An antibody Fv against ribosomal protein bL9

A glutamate on a strand of the large ribosomal subunit protein bL9, from Candidatus Moranbacteria, offers its charged side chain amid a largely nonpolar patch. This is the site addressed by the antibody Fv followed here. A computer model supplies every structure and every effect on binding described below, and nothing is measured.

The target sequence, possibly one domain of the protein: MKVILLEDVAKLGKAGEVKEVRNGYGFNFLLPAGLAEFATPAGIKQSERVIAKRQKELETVATDAKTKAVALAGKTVTVKMKAENGKLFGSVGREEIAAAMSAMGIEADAESITIDKPFKELGTFPVEAKLGHGVKAAFQVTIEAA

The starting design: VH: EVQLQESGPSLVKPSQTLSLTCSVTGDYISRGNVSWIRKFPGNKLEYMGYIYLFGSLGYHPSLKSRISITRDTSKNQHYLQLSSVTTEDTATYYCANKTFEYWGEGTLVTVSA VL: DIVLTQSPATLSVTPGDSVSLSCRASQSVGSLLHWYQQKSHESPRLLIKYASTRLSGIPSRFSGSGSGTDFTLSINSVETEDFGMYFCQQIGIFPSTFGGGTKLEIK

Backbone model:
């Protein structure tokens, strides 16, 4: 029987692809599990449009991620915090870094910022942002006394 | 990753039509495939129906005369309509993806005069 | 419709106990059965798909077994975070149906 996949199925194919499968596998697993639909002529035509649109959307998102990476790469983001003897009264985490980036006009999502633990000292530290689609940007955070 | 969120009125009068929206984010393919489930007072779950990306549409037989599931792919939204509601339709309504790995937060709809 | 009968309705245990929750289908559903946890004011959380496949991020103390009409969710060494409602769902025969649930509560 022919089916159109609704998701990526290991060892079978990608979402949107038309596949020939054994009747038992289709009727007893793929269809009931919601992993596939019957491949009607109308469904096949729609699947071609869906694949094309998915490809275009992936290309746009990948391009946007690369653009953000270029804009962020090598930048220094300054965070000012109250400190004494080189130690912060609080800590600098992802939210504080994202806020400082936004204040500098750099679009930032705290969830995309990778740090092991909040910073508790003055200084300049390397930080990485995960922008999606395997795109990452390395930048620096300088924490200064307020 | 897929995120779903239900929206709509929290109060509906008997005999009116309940209308809910599910907003879906994530992968383009995943955004096209939604199921609707409701949870009654007393923890009873009922699968209401689905719409899948390539045209498959299914309704629970007990709801078939009153239910409509539609979508607008340009807005990444799915719509549930349930006509001629009674107090027995009071429930928390969920949308979920087709593998049930991702669920919305749910929205409580009370049917009361 | 396929009726799923969950037993017991309530299971009172002390943290550290091991438990088994039963789900029995009125007809064979093969392996097309899911297990959920639902805590108060939360959405259902899928624990086990296809009778025995644990989802990523679910603790290894949860396991599922069975096929056909008889299914079991096992929790080895219950933790305080595990208390709540547990549901089974069959997806093999349309319409999909849910069990009545088992409440896991502290003794």
């Amino acid at each position: 029987m022919k089916v159109i996949l609704l998701e990526d199925v290991a060892k079978l194919g990608k979402a949107g692809e038309v596949k020939e499968v054994r009747n038992g596998y289709g009727f007893n697993f793929l269809l009931p599990a919601g992993l596939a639909e019957f491949a009607t002529p109308a469904g096949i035509k729609q699947s071609e449009r869906v694949i094309a649109k998915r490809q275009k959307e992936l290309e746009t998102v990948a391009t946007d991620a690369k653009t953000k990476a270029v804009a962020l790469a090598g930048k220094t983001v300054t965070v000012k915090m109250k400190a004494e003897n080189g130690k912060l009264f609080g800590s600098v985490g992802r939210e504080e870094i994202a806020a400082a980036m936004s204040a500098m006009g750099i679009e930032a999502d705290a969830e995309s910022i990778t740090i092991d633990k909040p910073f508790k000292e003055l200084g300049t530290f390397p930080v990485e942002a995960k922008l999606g689609h395997g795109v990452k940007a390395a930048f620096q955070v300088t924490i200064e006394a307020a | 990753e897929v995120q779903l969120q239900e929206s709509g009125p929290s109060l509906v009068k008997p005999s009116q039509t309940l209308s809910l929206t599910c907003s879906v984010t994530g992968d383009y393919i995943s955004r096209g495939n939604v199921s609707w489930i409701r949870k009654f007072p007393g923890n009873k779950l009922e699968y209401m129906g689905y719409i899948y990306l390539f045209g498959s549409l299914g309704y629970h037989p007990s709801l078939k005369s009153r239910i409509s599931i539609t979508r607008d792919t340009s807005k990444n939204q799915h719509y549930l309509q349930l006509s001629s509601v009674t107090t027995e339709d009071t429930a928390t309504y969920y949308c979920a993806n087709k593998t049930f790995e991702y669920w919305g937060e749910g929205t409580l709809v009370t049917v009361s005069a | 419709d396929i009726v799923l009968t969950q037993s017991p309705a309530t299971l009172s245990v002390t943290p550290g106990d091991s438990v088994s929750l039963s789900c029995r289908a009125s007809q064979s559903v093969g392996s097309l059965l899911h297990w959920y946890q639902q805590k108060s004011h939360e959405s259902p959380r899928l624990l086990i798909k296809y009778a025995s496949t644990r989802l990523s991020g679910i603790p290894s103390r949860f396991s599922g077994s069975g096929s056909g009409t008889d299914f079991t969710l096992s929790i080895n060494s219950v933790e305080t975070e595990d208390f709540g409602m547990y549901f089974c769902q069959q997806i093999g025969i349309f319409p999909s149906t849910f069990g009545g649930g088992t409440k896991l509560e502290i003794k």

HC and LC mark the binder's heavy and light chains, numbered sequentially along each; residues without either label belong to the target. The glutamate is Glu37. At the start, it accepts hydrogen bonds from HC Phe54, HC Gly55 and HC Ser56 in CDR-H2. CDR-H1 lies along the helix bearing Val50, CDR-H3 reaches Leu6 and Glu7, and the light chain meets Phe29, Pro32 and Ala33.

The first design changes HC phenylalanine 54 to tyrosine and LC tyrosine 50 to alanine. It ranks worse and is dropped. HC Phe54 sits among Ile4, Leu6, Gly16, Glu37, Gln46, Ser47 and Val50, while LC Tyr50, in CDR-L2, rests on Ala33. After the changes, the model cannot place the binder reliably. A hydroxyl may fit poorly in that enclosed space, but the lost light-chain ring could also be responsible.

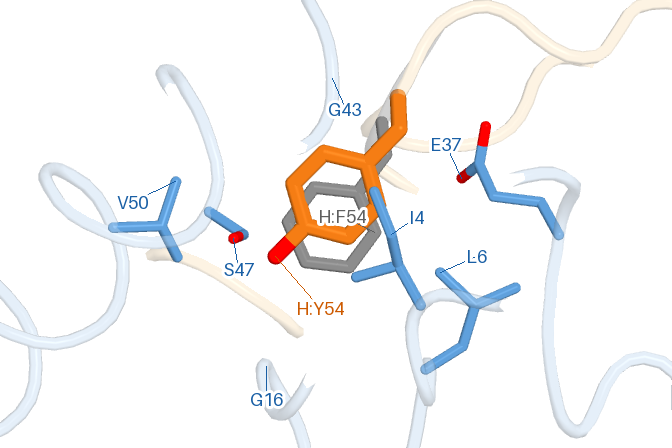
HC phenylalanine 54 to tyrosine near Ile4, Leu6 and Glu37, with the old side chain gray, the new one orange and target residues blue. Each close-up shows one of several predicted models, with close polar atoms joined by dashes; the text goes by what most predictions agree on, which may be fewer bonds.

Changing LC glycine 30 to asparagine leaves the score essentially level, and the starting design stays. This CDR-L1 position has no consistent contact as glycine, and asparagine only grazes Asn28. HC Leu53 gains a backbone hydrogen bond to Gln46, with no evident benefit.

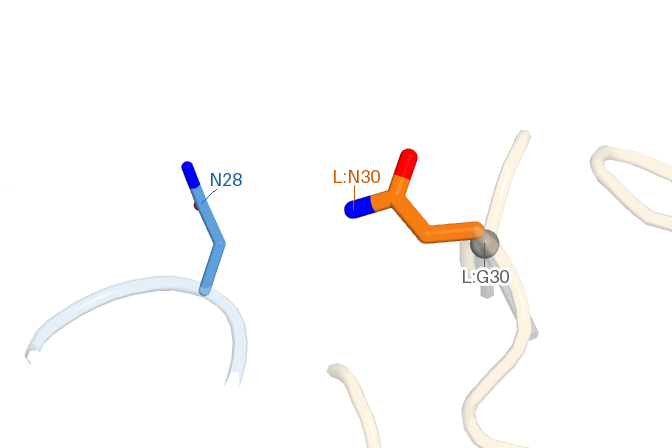
LC glycine 30 to asparagine beside Asn28.

The next design changes HC phenylalanine 54 to serine and LC tyrosine 50 to leucine. It scores on a par with the start and is not kept. The binder shifts: HC Ser54 gives up the ring's broad contacts, hydrogen-bonds to Glu37 through backbone and side chain, and touches Gly43. HC Gly55 and HC Ser56 lose their bonds to Glu37, HC Leu53 reaches Ser47, and LC Leu50 meets Phe29 instead of Ala33. A different arrangement apparently compensates for the missing ring.

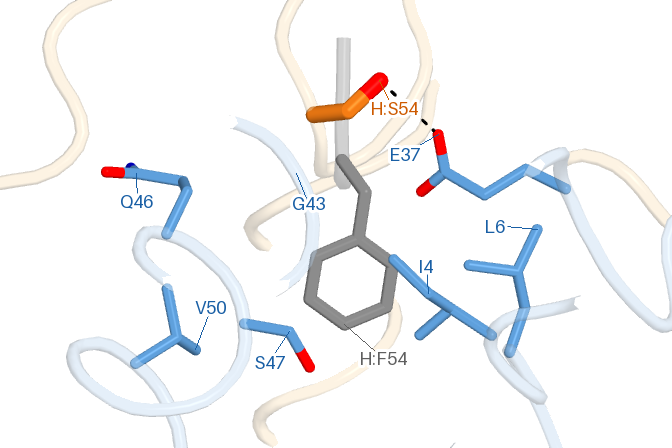
HC phenylalanine 54 to serine, with Leu6, Glu37, Gly43 and Val50.

Changing HC leucine 53 to arginine and LC tyrosine 50 to arginine is predicted to improve binding, and this becomes the best design so far. HC position 53 trades contact with Val50 for another backbone hydrogen bond to Glu37. LC Arg50 only brushes Phe29 and Ala33, and HC Ile29 moves from Arg54 toward Leu6. Fuller hydrogen bonding around the glutamate is a plausible cause, although neither change is tested alone.

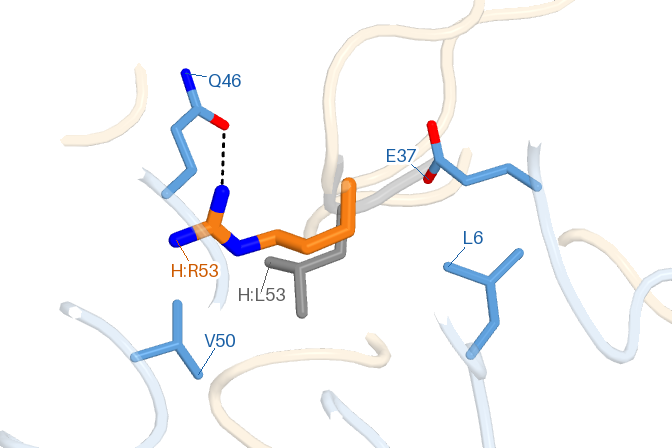
HC leucine 53 to arginine near Glu37, Gln46 and Val50.

With HC tyrosine 28 to phenylalanine and HC arginine 53 to leucine, the design is inferior by the score and is set aside. HC Tyr28, in CDR-H1, had been lying against Val50 and Lys53 and hydrogen-bonding to the lysine, while HC Arg53 bonded to Glu37. No dependable complex emerges, so the loss cannot be traced to either interaction.

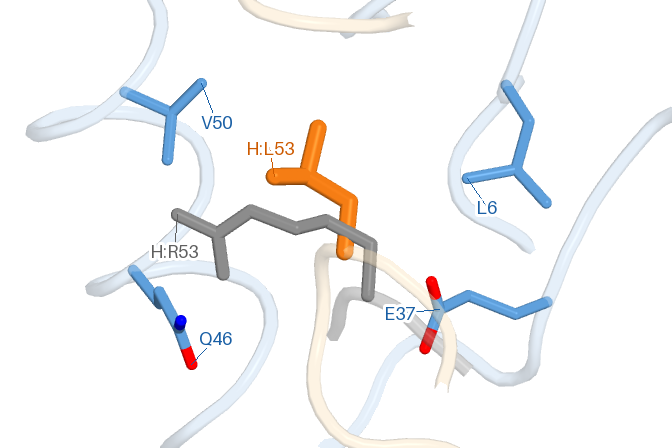
HC arginine 53 to leucine, with Glu37, Gln46 and Val50.

Changing only HC tyrosine 28 to leucine scores above the best design so far and replaces it. Leucine keeps the contacts with Val50 and Lys53 but forfeits the hydrogen bond, which is evidently dispensable. A compact aliphatic side chain may fit better against valine and the hydrocarbon stem of lysine.

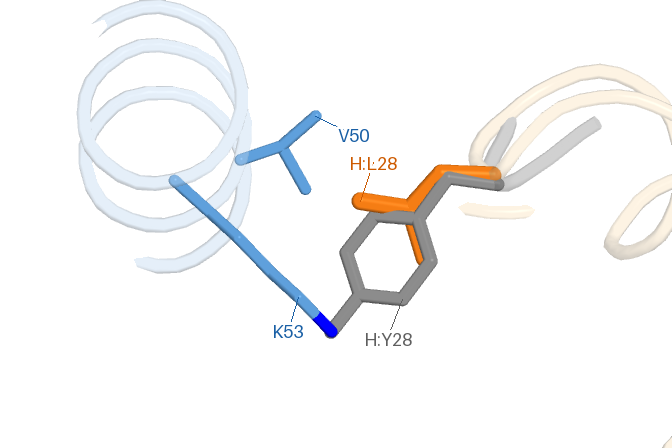
HC tyrosine 28 to leucine against Val50 and Lys53.

Next door, HC isoleucine 29 to leucine ranks worse and is discarded. Isoleucine touches Leu6, Ala15 and Val50; leucine keeps the last two but exchanges Leu6 for Arg54. HC Asp27 and HC Leu28 also reach Arg54, while HC Phe54 loses Gly16. The two side chains are isomers, so shape seems to matter: branching near the backbone may help hold the loop against Leu6.

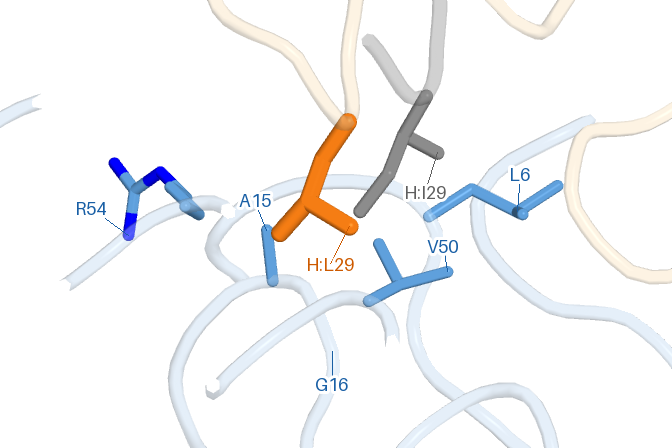
HC isoleucine 29 to leucine among Leu6, Ala15, Val50 and Arg54.

The following design changes HC leucine 28 to tryptophan and HC isoleucine 29 to tryptophan. It scores far below the best design so far and is abandoned. The aliphatic pair had covered Leu6, Ala15, Val50 and Lys53, whereas the new binder has no trustworthy placement. Two indole rings are probably too bulky here.

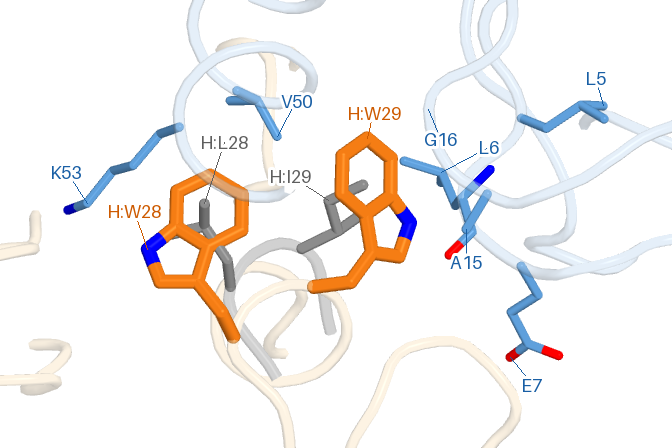
HC isoleucine 29 and HC leucine 28 to tryptophan, near Leu6, Ala15, Val50 and Lys53.

Changing HC leucine 28 to phenylalanine and LC arginine 50 to tyrosine is predicted to impair binding, so neither is kept. HC Phe28 touches the same Val50 and Lys53 as leucine, and LC position 50 moves from Phe29 to Ala33. These similar contacts do little to explain the drop, though it agrees with the earlier preference for leucine over a ring at HC position 28.

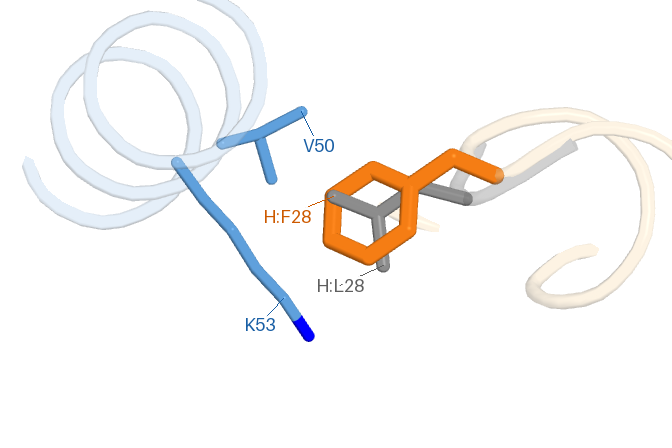
HC leucine 28 to phenylalanine beside Val50 and Lys53.

A design with HC isoleucine 29 to tryptophan and HC glycine 55 to asparagine ranks far worse and is dropped. The original residues supplied nonpolar contacts around Leu6 and a backbone bond to Glu37, respectively; now the binder's position is uncertain. Tryptophan may crowd the interface, asparagine may disturb a turn that suits glycine, or both.

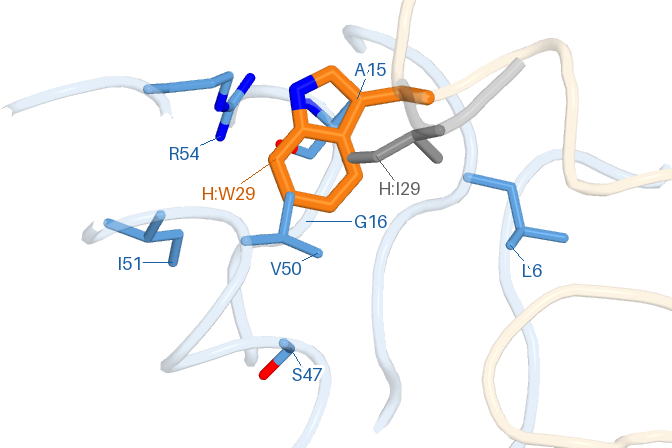
HC isoleucine 29 to tryptophan, overlaid on the earlier design's pose, with Leu6, Ala15 and Val50.

Pairing HC isoleucine 29 to leucine with LC glycine 92 to phenylalanine gives an inferior score, and the best design so far stands. HC Leu29 again leaves Leu6 for Arg54, and HC Phe54 again loses Gly16. In CDR-L3, where glycine skimmed Pro32, the new ring lies against Asn28. Neither that contact nor a salt bridge gained between HC Arg31 and Glu57 makes up the deficit.

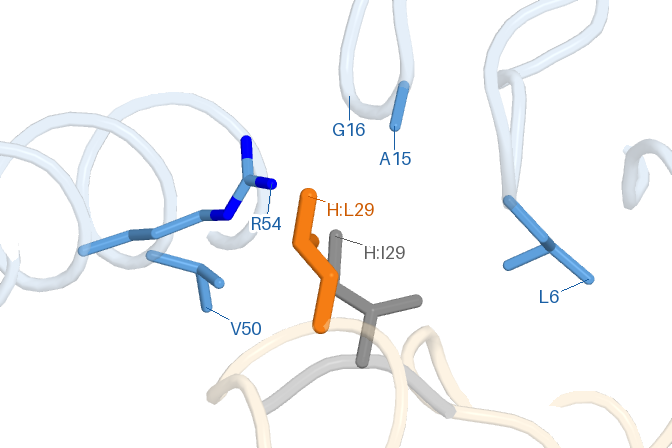
HC isoleucine 29 to leucine, with Leu6, Ala15, Gly16 and Arg54.

Changing LC arginine 50 to isoleucine makes no real difference to the score, and arginine stays. The contact with Phe29 disappears without a lasting replacement, while HC Lys98 gains contact with Glu7. LC Arg50 therefore seems to contribute little of its own.

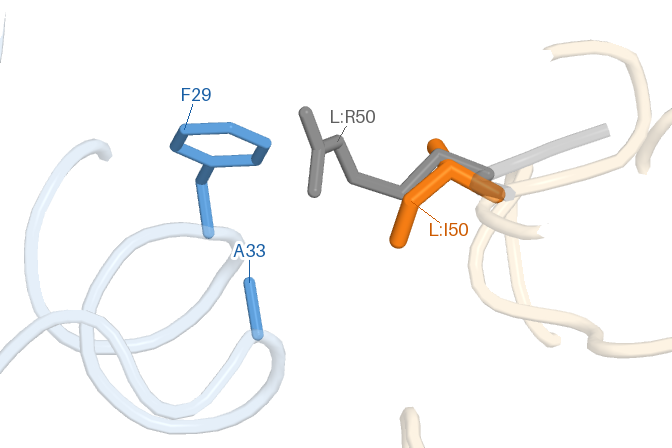
LC arginine 50 to isoleucine near Phe29 and Ala33.

The next design changes HC lysine 98 to histidine and LC isoleucine 91 to leucine. It is far superior by the score and becomes the best design so far. In CDR-H3, lysine had been touching Leu6 and Gly34; histidine lies against Leu6 and Glu7 and hydrogen-bonds to Glu7. Its ring offers both a flat face and a hydrogen-bond donor, which may suit these nonpolar and acidic neighbors. HC Thr99 also reaches Glu7 and LC Leu32 gains Ala33, while HC Asn33 loses Leu6. LC position 91, formerly in faint contact with Pro32 and Ala33, now grazes only Pro32.

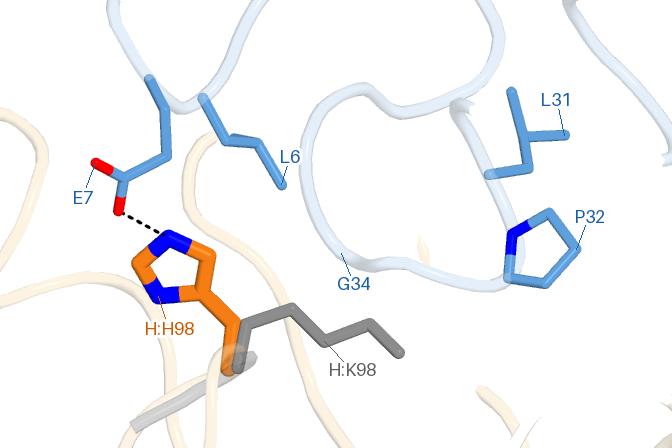
HC lysine 98 to histidine, with Leu6, Glu7 and Gly34.

Changing HC isoleucine 29 to leucine and HC tyrosine 52 to arginine is predicted to impair binding greatly, and both are discarded. HC Ile29 and HC Tyr52 had each touched Leu6, with the tyrosine of CDR-H2 also covering Glu37. The model now finds no convincing arrangement. Leucine was already unfavorable, and a charged group beside Leu6 may add to the cost, despite the nearby glutamate.

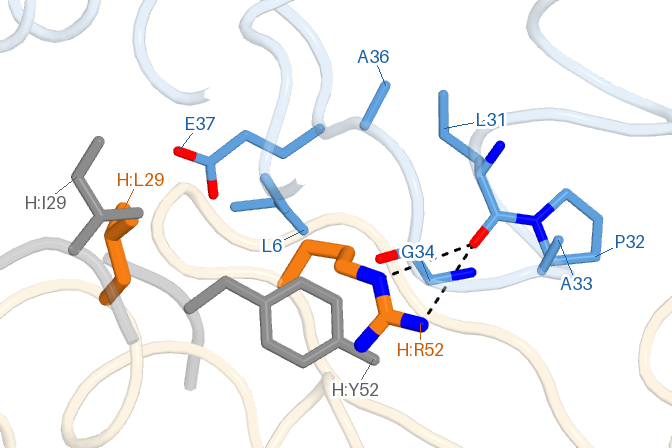
HC tyrosine 52 to arginine and HC isoleucine 29 to leucine, with Leu6, Gly34 and Glu37.

With HC tyrosine 52 to phenylalanine and LC leucine 32 to lysine, the design ranks far worse and is not kept. HC Phe52 preserves the contacts with Leu6 and Glu37. LC Leu32, in CDR-L1, had covered Phe29, Pro32 and Ala33; lysine retains only Pro32 and turns to Asn28, bonding to its backbone. HC His98 gains a bond to the Gly34 backbone, but HC Thr99 loses Glu7 and LC Arg50 loses Phe29. Placing a charge on this nonpolar patch is the likelier cause, though the missing tyrosine hydroxyl cannot be excluded.

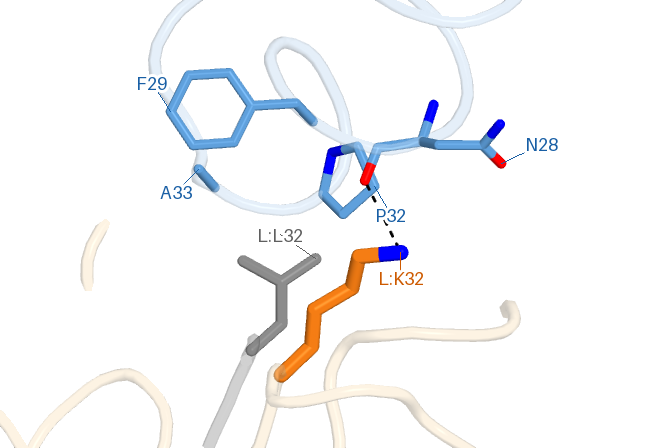
LC leucine 32 to lysine among Asn28, Phe29, Pro32 and Ala33.

Changing LC leucine 91 to isoleucine scores about level, so leucine remains. Both make only glancing contact with Pro32; isoleucine also brushes Ala33, which LC Leu32 loses. Because this reversal leaves HC His98 in place, it points to the histidine as the source of the earlier large gain.

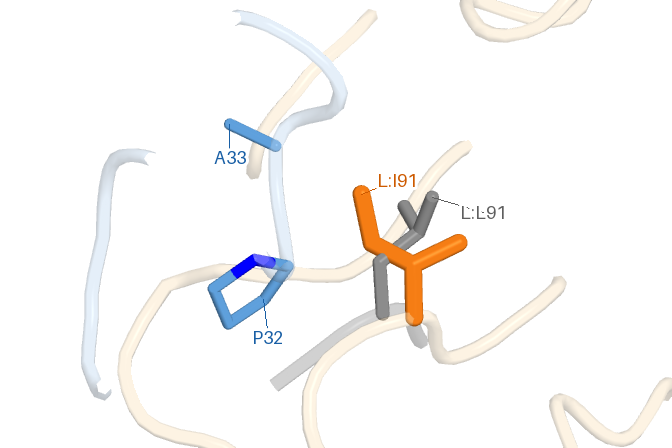
LC leucine 91 to isoleucine beside Pro32 and Ala33.

A design changing HC tyrosine 52 to leucine and HC serine 56 to isoleucine scores far below the best design so far and is dropped. Tyrosine had spanned Leu6 and Glu37, and serine had bonded to Glu37 through both backbone and hydroxyl. No reliable complex is predicted. Isoleucine cannot donate the side-chain bond and leucine lacks the ring's flat face, so either could contribute.

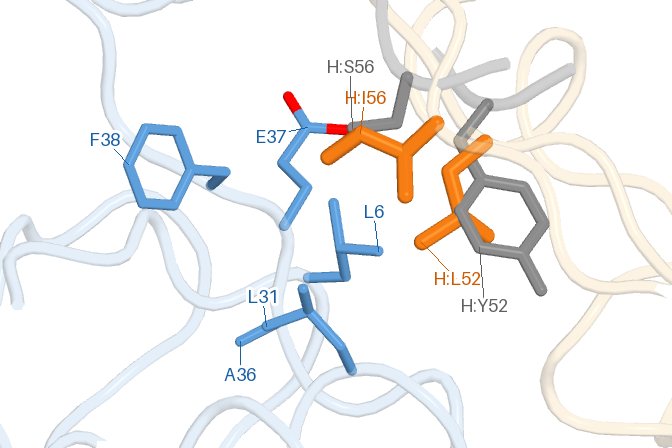
HC serine 56 to isoleucine and HC tyrosine 52 to leucine, with Leu6, Glu37 and Phe38.

The best design overall carries HC Leu28, HC Arg53, HC His98, LC Arg50 and LC Leu91. It ranks far better than the start, and its interface is modelled with confidence.

Its sequence: VH: EVQLQESGPSLVKPSQTLSLTCSVTGDLISRGNVSWIRKFPGNKLEYMGYIYRFGSLGYHPSLKSRISITRDTSKNQHYLQLSSVTTEDTATYYCANHTFEYWGEGTLVTVSA VL: DIVLTQSPATLSVTPGDSVSLSCRASQSVGSLLHWYQQKSHESPRLLIKRASTRLSGIPSRFSGSGSGTDFTLSINSVETEDFGMYFCQQLGIFPSTFGGGTKLEIK

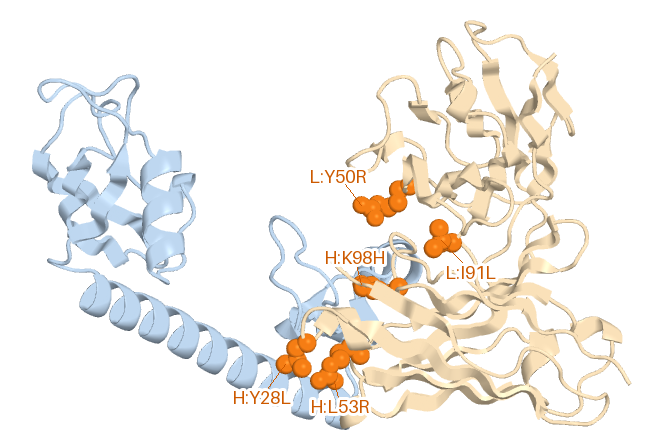
The whole final complex, with the target pale blue, the binder pale orange and side chains that differ from the start as orange spheres.

The predictions favor a binder that surrounds Glu37 with hydrogen-bond donors: the backbone of HC Arg53 through HC Ser56, plus the serine hydroxyl. HC Arg53 also bonds to Gln46. Around Leu6 they favor nonpolar cover from the branched HC Ile29 and the rings of HC Tyr52 and HC Phe54, although a shifted arrangement scores comparably with serine at HC position 54. The clearest gain comes with histidine at HC position 98, which meets both Leu6 and Glu7. Leucine suits HC position 28 against Lys53 and appears to suit LC position 32 against Phe29, Pro32 and Ala33, while LC positions 30, 50 and 91 tolerate some variation.

The predictions disfavor leucine at HC position 29 and rings at HC positions 28 and 29, especially tryptophan. On the weaker evidence of paired changes, they also argue against replacing HC Tyr52, putting a charge at LC position 32, adding a hydroxyl to HC Phe54, or enlarging HC Gly55 or HC Ser56 beside Glu37.